Engineer: What surface of the target does the binder cover?

Analyst: It covers a face of beta strands and the adjoining loops on a PaaI family thioesterase from Mesobacillus maritimus. The binder is a 66-residue minibinder that lays two helices across this face.

Engineer: Here is the target sequence: MSLIESYEAIPYWKLIGIKVDSVEENSARIKLNIHEDLLNGNDILHGGVVTSLLDAVMGINLKLNIGEASYATVSLTSQFLKAVKADETIFATAVPVQKGRSIACMEARLFNQNGDIIGMGIGTFKIRQPK

And here is the starting binder: RRRMTEAEAFREDRALLRLLQAALDILEAFMDDGFDEDDDEDDAEELRQFIETLEEYIDELEERLQ

The two are predicted to dock like this:
Amino acid sequence: MSLIESYEAIPYWKLIGIKVDSVEENSARIKLNIHEDLLNGNDILHGGVVTSLLDAVMGINLKLNIGEASYATVSLTSQFLKAVKADETIFATAVPVQKGRSIACMEARLFNQNGDIIGMGIGTFKIRQPK
Amino acid sequence: RRRMTEAEAFREDRALLRLLQAALDILEAFMDDGFDEDDDEDDAEELRQFIETLEEYIDELEERLQ
């Protein structure tokens, strides 16, 4: 099963509707079409979903760079920069700030189809080598 | 992604600076509280190196924003 197929099959990715948009050598861009079930009580994209997208894009991009190793999220910090409404499409990218053998720090950005930044995040991840 | 204006780039750099400062505070608190149940000494040293990298990145952003 390809990395794309594995990530798109994750139950939480399917629940929210996260898809891989494109893959390059060691980076992946993901996307989410915003349906009404993802909105908060003010009819804008729920901040928890914004944070979920940041974590998801950091995770797949980290996985592309660690081979058979596994990872776990240690911390996430998010900035919410622009409100998003239903029927928008959100794109996400992530890059390493630094990656060691057992700890990585990832930076992620979310933007709409017009290229406006909607959110940003920094995450720290524990890397575990296979036994 | 479309070309950013100078004002948009400045806004994004300021947001990133706030993120890095918050992340640094959390990581420093994590170091101070200890995290050695299933971690080893090499993980602690790697985390110290990441904190230094974040500090350098913050310095670069502060220079760019002046």

How should I read the results?

Analyst: All structures and binding effects here are computed, not measured. Each mutant is built from the current lead, the best design so far, and compared with it. Mutations are always in the binder, and residues numbered above 66 belong to the target.

Engineer: What does Glu12→Ile/Tyr57→Leu do?

Analyst: It is predicted to bind about as well as the start, which remains the lead. In helix 1, Ile12 trades a salt bridge with target Arg109 for packing on Met120. In helix 2, Leu57 loses the tyrosine's hydrogen bond to Glu107 and only grazes Val97. Added packing may offset the lost polar contacts.

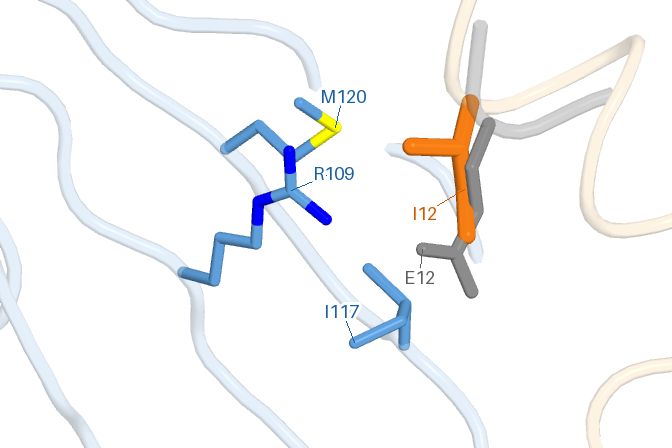
Glu12→Ile, with the old side chain gray, the new one orange, and target Arg109, Ile117 and Met120 blue. Throughout, dashed lines are the polar contacts of just the one model drawn; the description keeps to bonds found in a majority of the models.

Engineer: And Asp42→Glu/Phe50→Val, both in helix 2?

Analyst: This mutant is predicted to bind far better and becomes the current lead. Glu42 reaches target Ser102, where aspartate has no lasting contact. Val50 still meets Gln98 but rests on Cys105 instead of Ile103, which binder Asp43 now touches. The smaller valine may let the helix seat better, though neither mutation is tested alone.

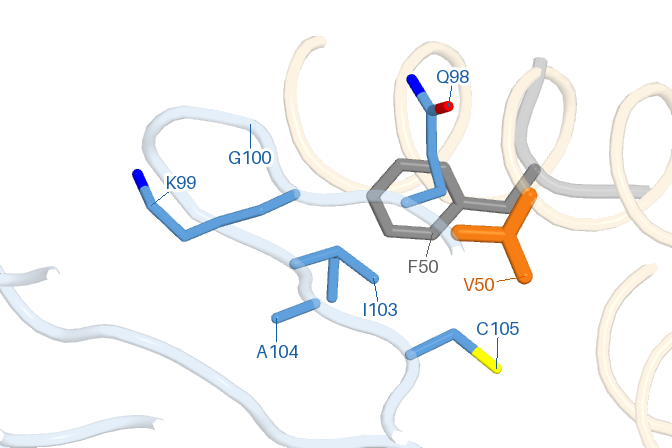
Phe50→Val beside target Gln98, Ile103 and Cys105.

Engineer: What about Glu46→Val/Val50→Ala?

Analyst: That is expected to reduce affinity sharply. Glu46, in helix 2, hydrogen-bonds to the backbone of target Arg101, Ser102 and Ile103, and to the Ser102 side chain. Valine packs nearby but makes none of these bonds. Ala50 keeps the partners of Val50, so position 46 is the likelier cause.

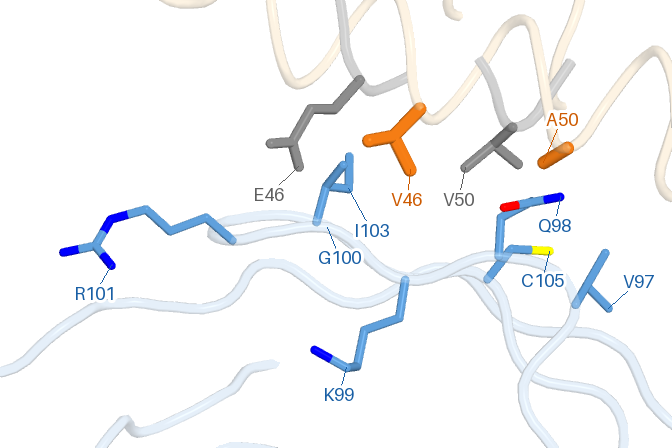
Glu46→Val/Val50→Ala near target Gln98, Gly100, Ile103 and Cys105.

Engineer: How does Glu46→Arg/Leu47→Gly fare?

Analyst: It is predicted to bind far worse, with no reliable placement on the target. Arginine cannot accept hydrogen bonds as the Glu46 carboxylate does. Leu47 only brushes target Ile103 and Thr124, but glycine there could loosen helix 2.

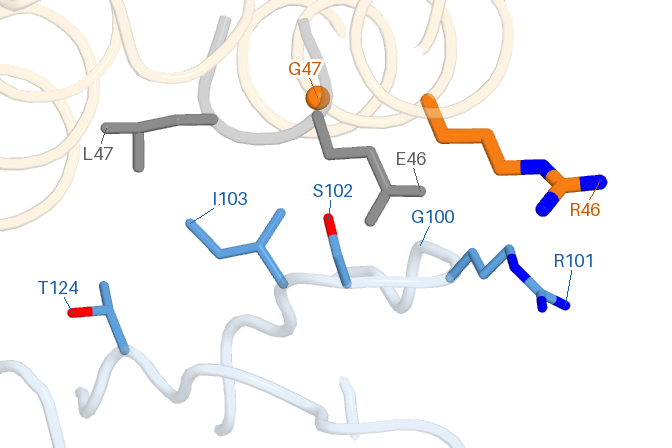
Glu46→Arg/Leu47→Gly with target Arg101, Ser102, Ile103 and Thr124.

Engineer: What happens with Ile26→Leu/Glu46→His?

Analyst: The pair is predicted to destabilize the complex greatly. Position 26, in helix 1, skims target Ser75 and Thr77 either way. His46 keeps the bonds to Ser102 but loses those to the Arg101 and Ile103 backbone, suggesting that a partial hold on this loop is insufficient.

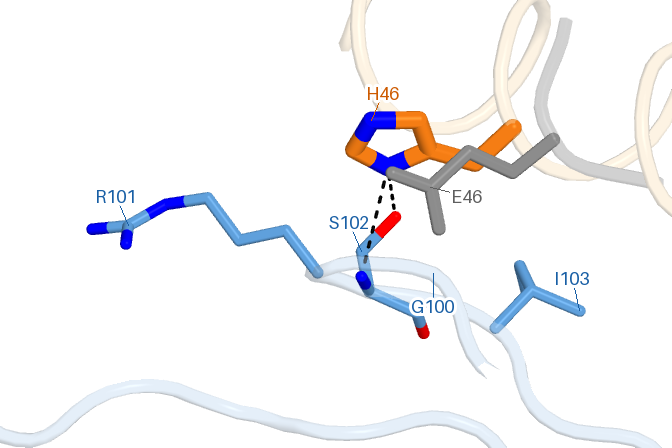
Glu46→His at target Gly100, Arg101, Ser102 and Ile103.

Engineer: And Glu46→Tyr/Tyr57→Leu?

Analyst: Much worse binding is predicted, and the binder's position is uncertain. A tyrosine ring probably cannot reproduce glutamate's bonds to the target loop. Tyr57→Leu also appears in the neutral first mutant, which points toward position 46.

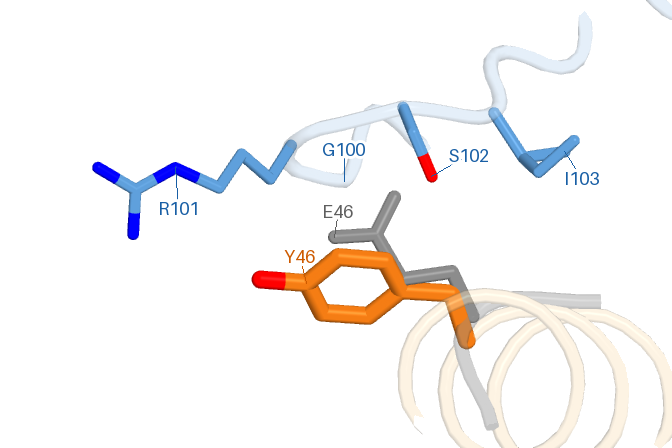
Glu46→Tyr beside target Arg101, Ser102 and Ile103.

Engineer: What does Arg1→Tyr/Ile26→His give?

Analyst: It is expected to reduce affinity. Arg1, in the binder's opening loop, lies against target Phe111 and hydrogen-bonds to the Gly115 backbone, while Tyr1 finds no stable partner. Position 26 stays marginal, so the lost loop contacts may matter more.

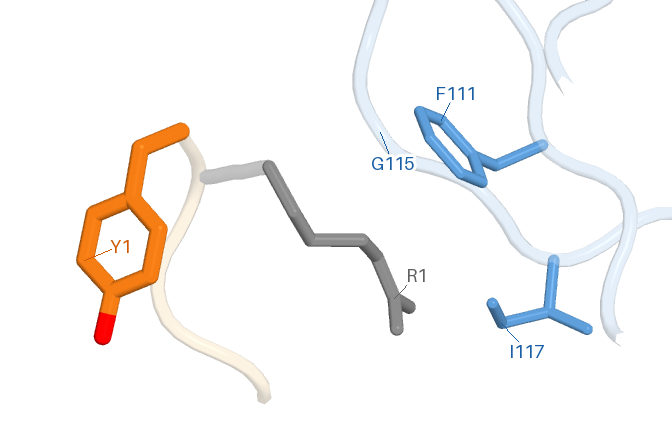
Arg1→Tyr near target Phe111, Gly115 and Ile117.

Engineer: And Arg1→His/Glu46→Tyr?

Analyst: This one is predicted to bind far worse. No dependable arrangement emerges, so new contacts cannot be read. It replaces both the arginine that reaches target Gly115 and the glutamate that holds the Ser102 loop, plausibly weakening separate attachment points.

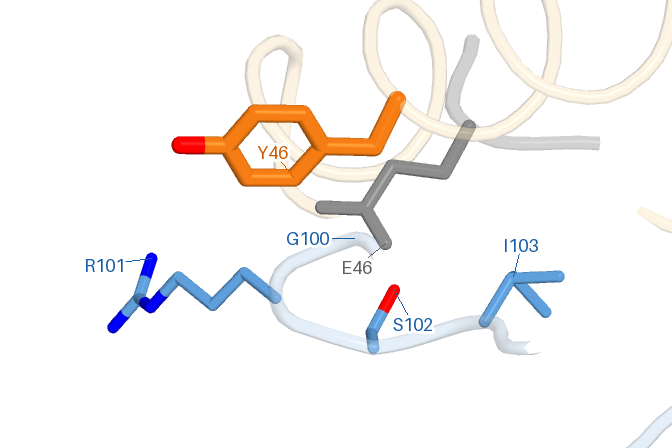
Glu46→Tyr with target Gly100 through Ile103.

Engineer: How about Glu12→Tyr/Leu16→Tyr in helix 1?

Analyst: Predicted affinity is essentially unchanged, and the lead stays. Tyr12 exchanges the salt bridge with target Arg109 for a hydrogen bond to the Ile117 backbone. Tyr16 bonds to Glu107, which leucine hardly reaches. Binder Arg1 and Arg2 lose their bonds to the target backbone, perhaps cancelling the gains.

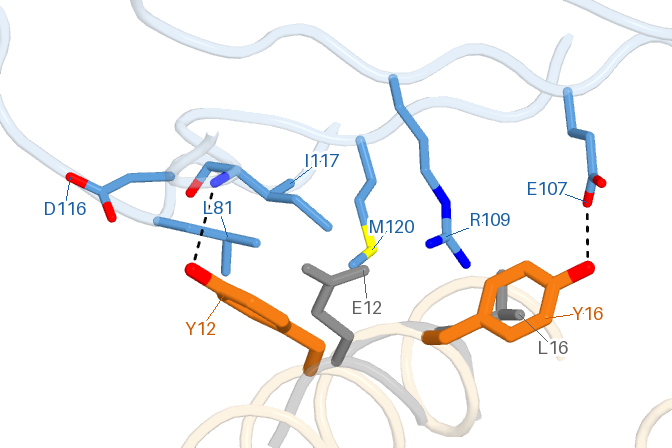
Glu12→Tyr/Leu16→Tyr among target Glu107, Arg109, Ile117 and Met120.

Engineer: What follows from Arg1→Ala/Leu47→His?

Analyst: A large drop in affinity is expected. Ala1 gives up target Phe111 and Gly115. His47 presses on Ile103 more than leucine does, but binder Glu12 and Ala15 lose Met120, and binder Leu27 loses Thr124. Helix 1 may be shifting.

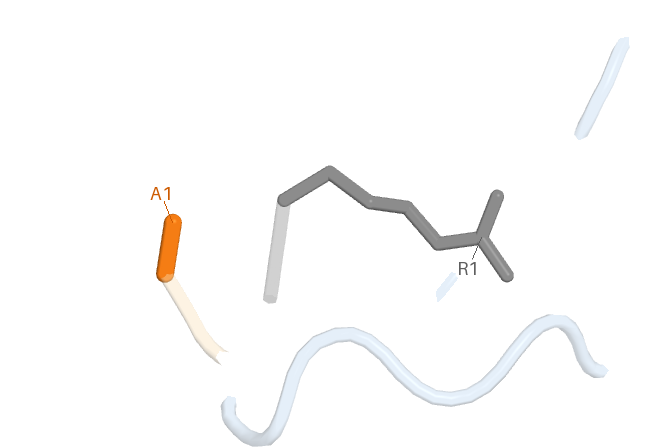
Arg1→Ala, with the old binder laid onto the new pose and no target residue close enough to draw.

Engineer: And Glu42→Arg/Glu46→Arg?

Analyst: It is predicted to destabilize the complex severely, leaving no trustworthy pose. Both glutamates contact target Ser102 in the lead. Arginines there would bring positive charge near target Arg101 and remove the carboxylate that suits the loop backbone.

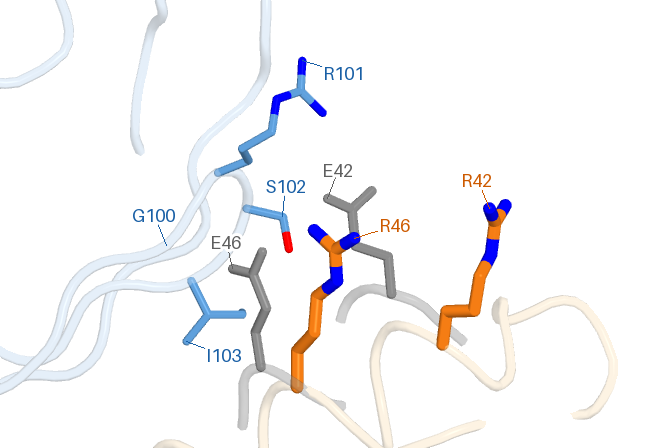
Glu42→Arg/Glu46→Arg laid onto the earlier design's pose, beside target Gly100 through Ile103.

Engineer: What about Arg2→Glu/Leu54→Glu?

Analyst: That mutant is predicted to bind far worse. Glu2 loses arginine's salt bridge with target Asp116 and its bond to the Asn114 backbone. In helix 2, Leu54 lightly touches Val97 and Cys105, whereas Glu54 puts a charge by Cys105 and Ile122, probably a poor setting for it. Either change could contribute.

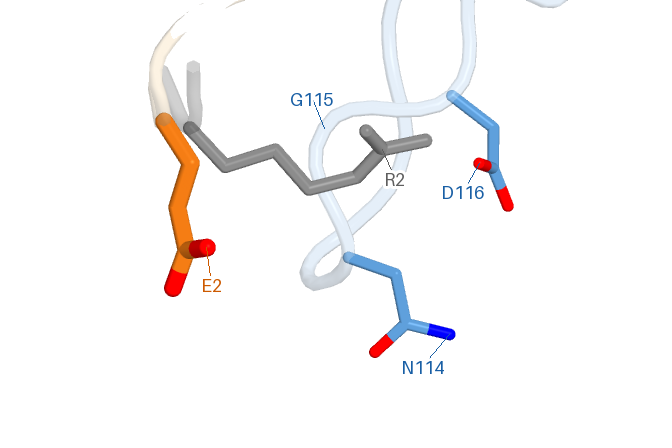
Arg2→Glu near target Asn114, Gly115 and Asp116.

Engineer: How does Leu19→Phe/Leu47→Thr do?

Analyst: It is expected to reduce affinity greatly, and the binder cannot be placed with confidence. Leu19, in helix 1, nestles among target Thr77, Ser78, Met120, Gly121 and Ile122, where phenylalanine may be too bulky. Threonine at the lightly contacting position 47 could also weaken helix 2.

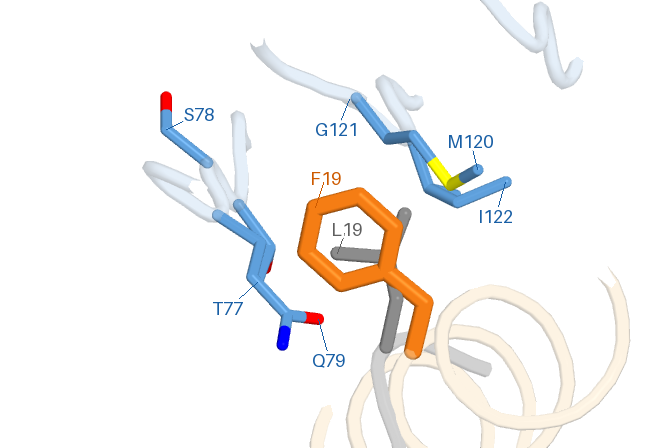
Leu19→Phe over target Thr77, Ser78, Met120, Gly121 and Ile122.

Engineer: And Ala23→Ser/Thr53→Val?

Analyst: No real change in binding is predicted, so neither is kept. Ser23, in helix 1, sits on target Ile122 as alanine does. Val53, in helix 2, retains threonine's packing on Val97 and Gln98 without the hydrogen bond to Gln98, which therefore seems dispensable.

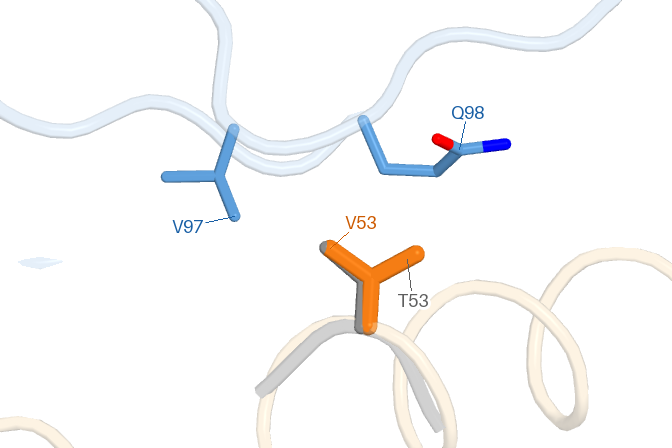
Thr53→Val against target Val97 and Gln98.

Engineer: What does Ala23→Glu/Glu42→Asp do?

Analyst: It is expected to enhance affinity and becomes the current lead. Glu23 keeps the contact with target Ile122 and adds hydrogen bonds to Ser75, Thr77 and Thr124, whose hydroxyls suit a carboxylate. Position 42 reverts to aspartate and scarcely meets Ser102. That suggests Glu23 drives this gain, and hints that Val50 matters more in the earlier one.

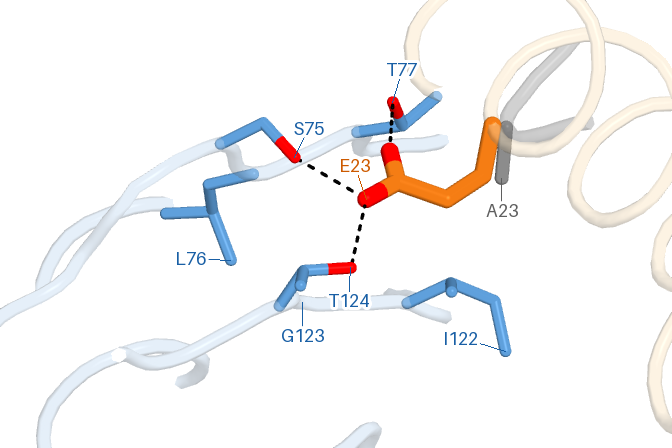
Ala23→Glu among target Ser75, Thr77, Ile122 and Thr124.

Engineer: And Met4→Leu/Leu16→Met?

Analyst: The pair is predicted to stabilize the complex, and both carry forward into the new lead. Leu16 rests on target Met120 alone, while the longer, flexible Met16 also reaches Glu107 and Ile122. Binder Glu12 and Ala15 regain Met120. Loop position 4 has no persistent contact either way, so Met16 is the likelier contributor.

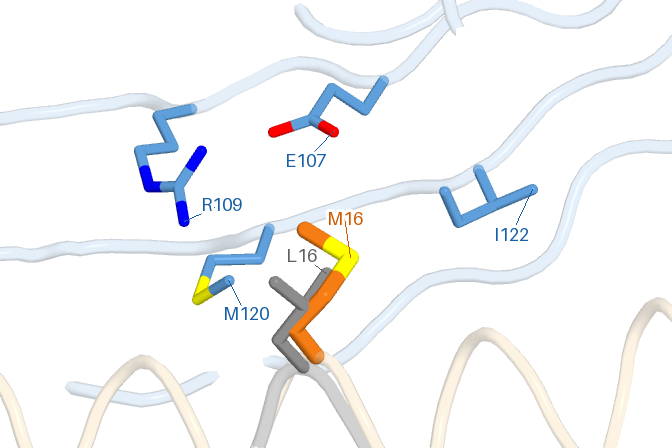
Leu16→Met beside target Glu107, Arg109, Met120 and Ile122.

Engineer: What about Arg1→Ser/Leu20→Ala?

Analyst: It is predicted to bind worse. Ser1 removes a positive charge near target Arg109 but forfeits Phe111 and Gly115. In helix 1, Ala20 is too short to keep leucine's packing on Ile122. Both losses may count.

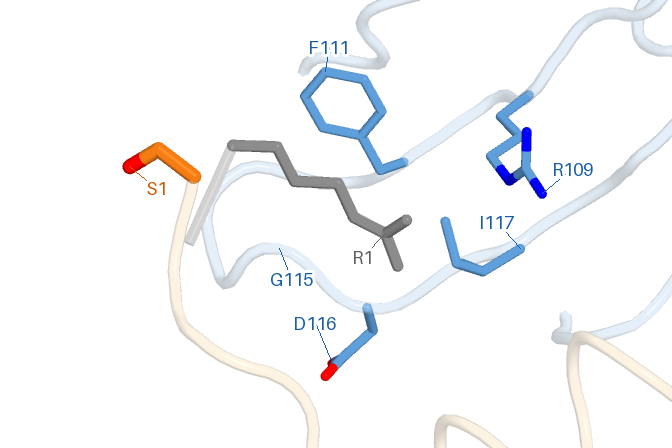
Arg1→Ser near target Arg109, Phe111 and Gly115.

Engineer: And Glu12→Phe/Leu54→Asp?

Analyst: Far weaker binding is expected. Phe12 keeps target Met120 but loses Ile117 and the Arg109 salt bridge. Asp54, like leucine, only skims Val97 and Cys105, so its contacts explain little. Mutants with Ile12 or Tyr12 tolerate losing that bridge, which casts suspicion on a charge in the nonpolar surroundings of position 54.

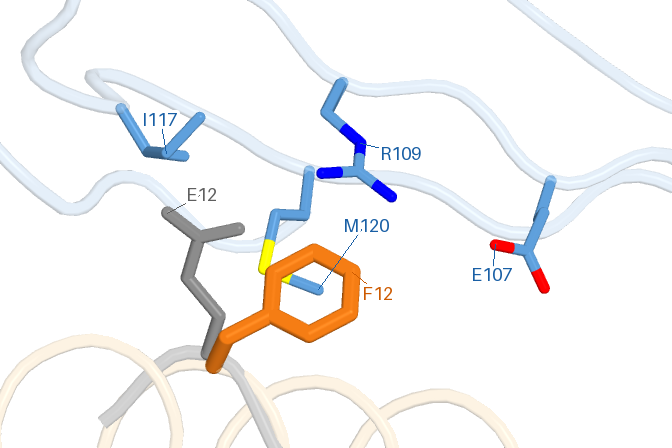
Glu12→Phe with target Glu107, Arg109, Ile117 and Met120.

Engineer: Which design comes out best overall?

Analyst: The one carrying Met4→Leu/Leu16→Met/Ala23→Glu/Phe50→Val. It is predicted to bind far better than the start, with a confidently modelled interface. Its sequence is: RRRLTEAEAFREDRAMLRLLQAELDILEAFMDDGFDEDDDEDDAEELRQVIETLEEYIDELEERLQ

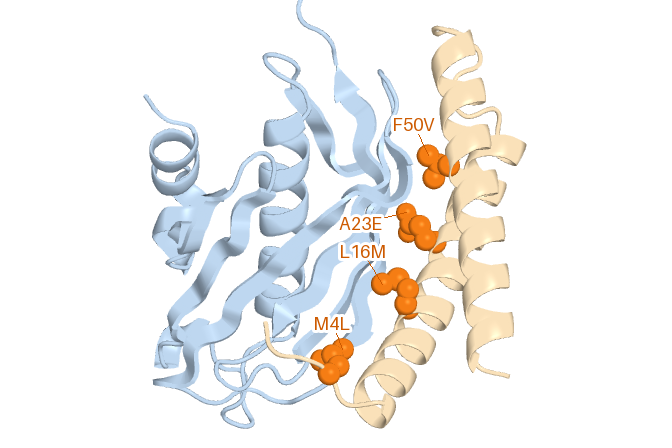
The final complex, with the target pale blue, the binder pale orange and side chains that differ from the start as orange spheres.

Engineer: So what does this target want from a binder?

Analyst: The mutations come in pairs, so individual roles are inferred. The predictions most consistently favor glutamate at binder position 46, holding the backbone of target Arg101 through Ile103. They also favor Glu23 facing the hydroxyls of target Ser75, Thr77 and Thr124. Binder Met16, Leu19 and Leu20 supply nonpolar packing around target Met120 and Ile122, a compact Val50 suits Gln98 and Cys105, and binder Arg1 and Arg2 engage the loop around Gly115.

Binder positions 12, 53 and 57 appear more tolerant. The predictions argue against replacing Glu46 or the opening arginines and, less certainly, against a ring at 19, a shorter side chain at 20, replacing Leu47, or an acidic residue at 54.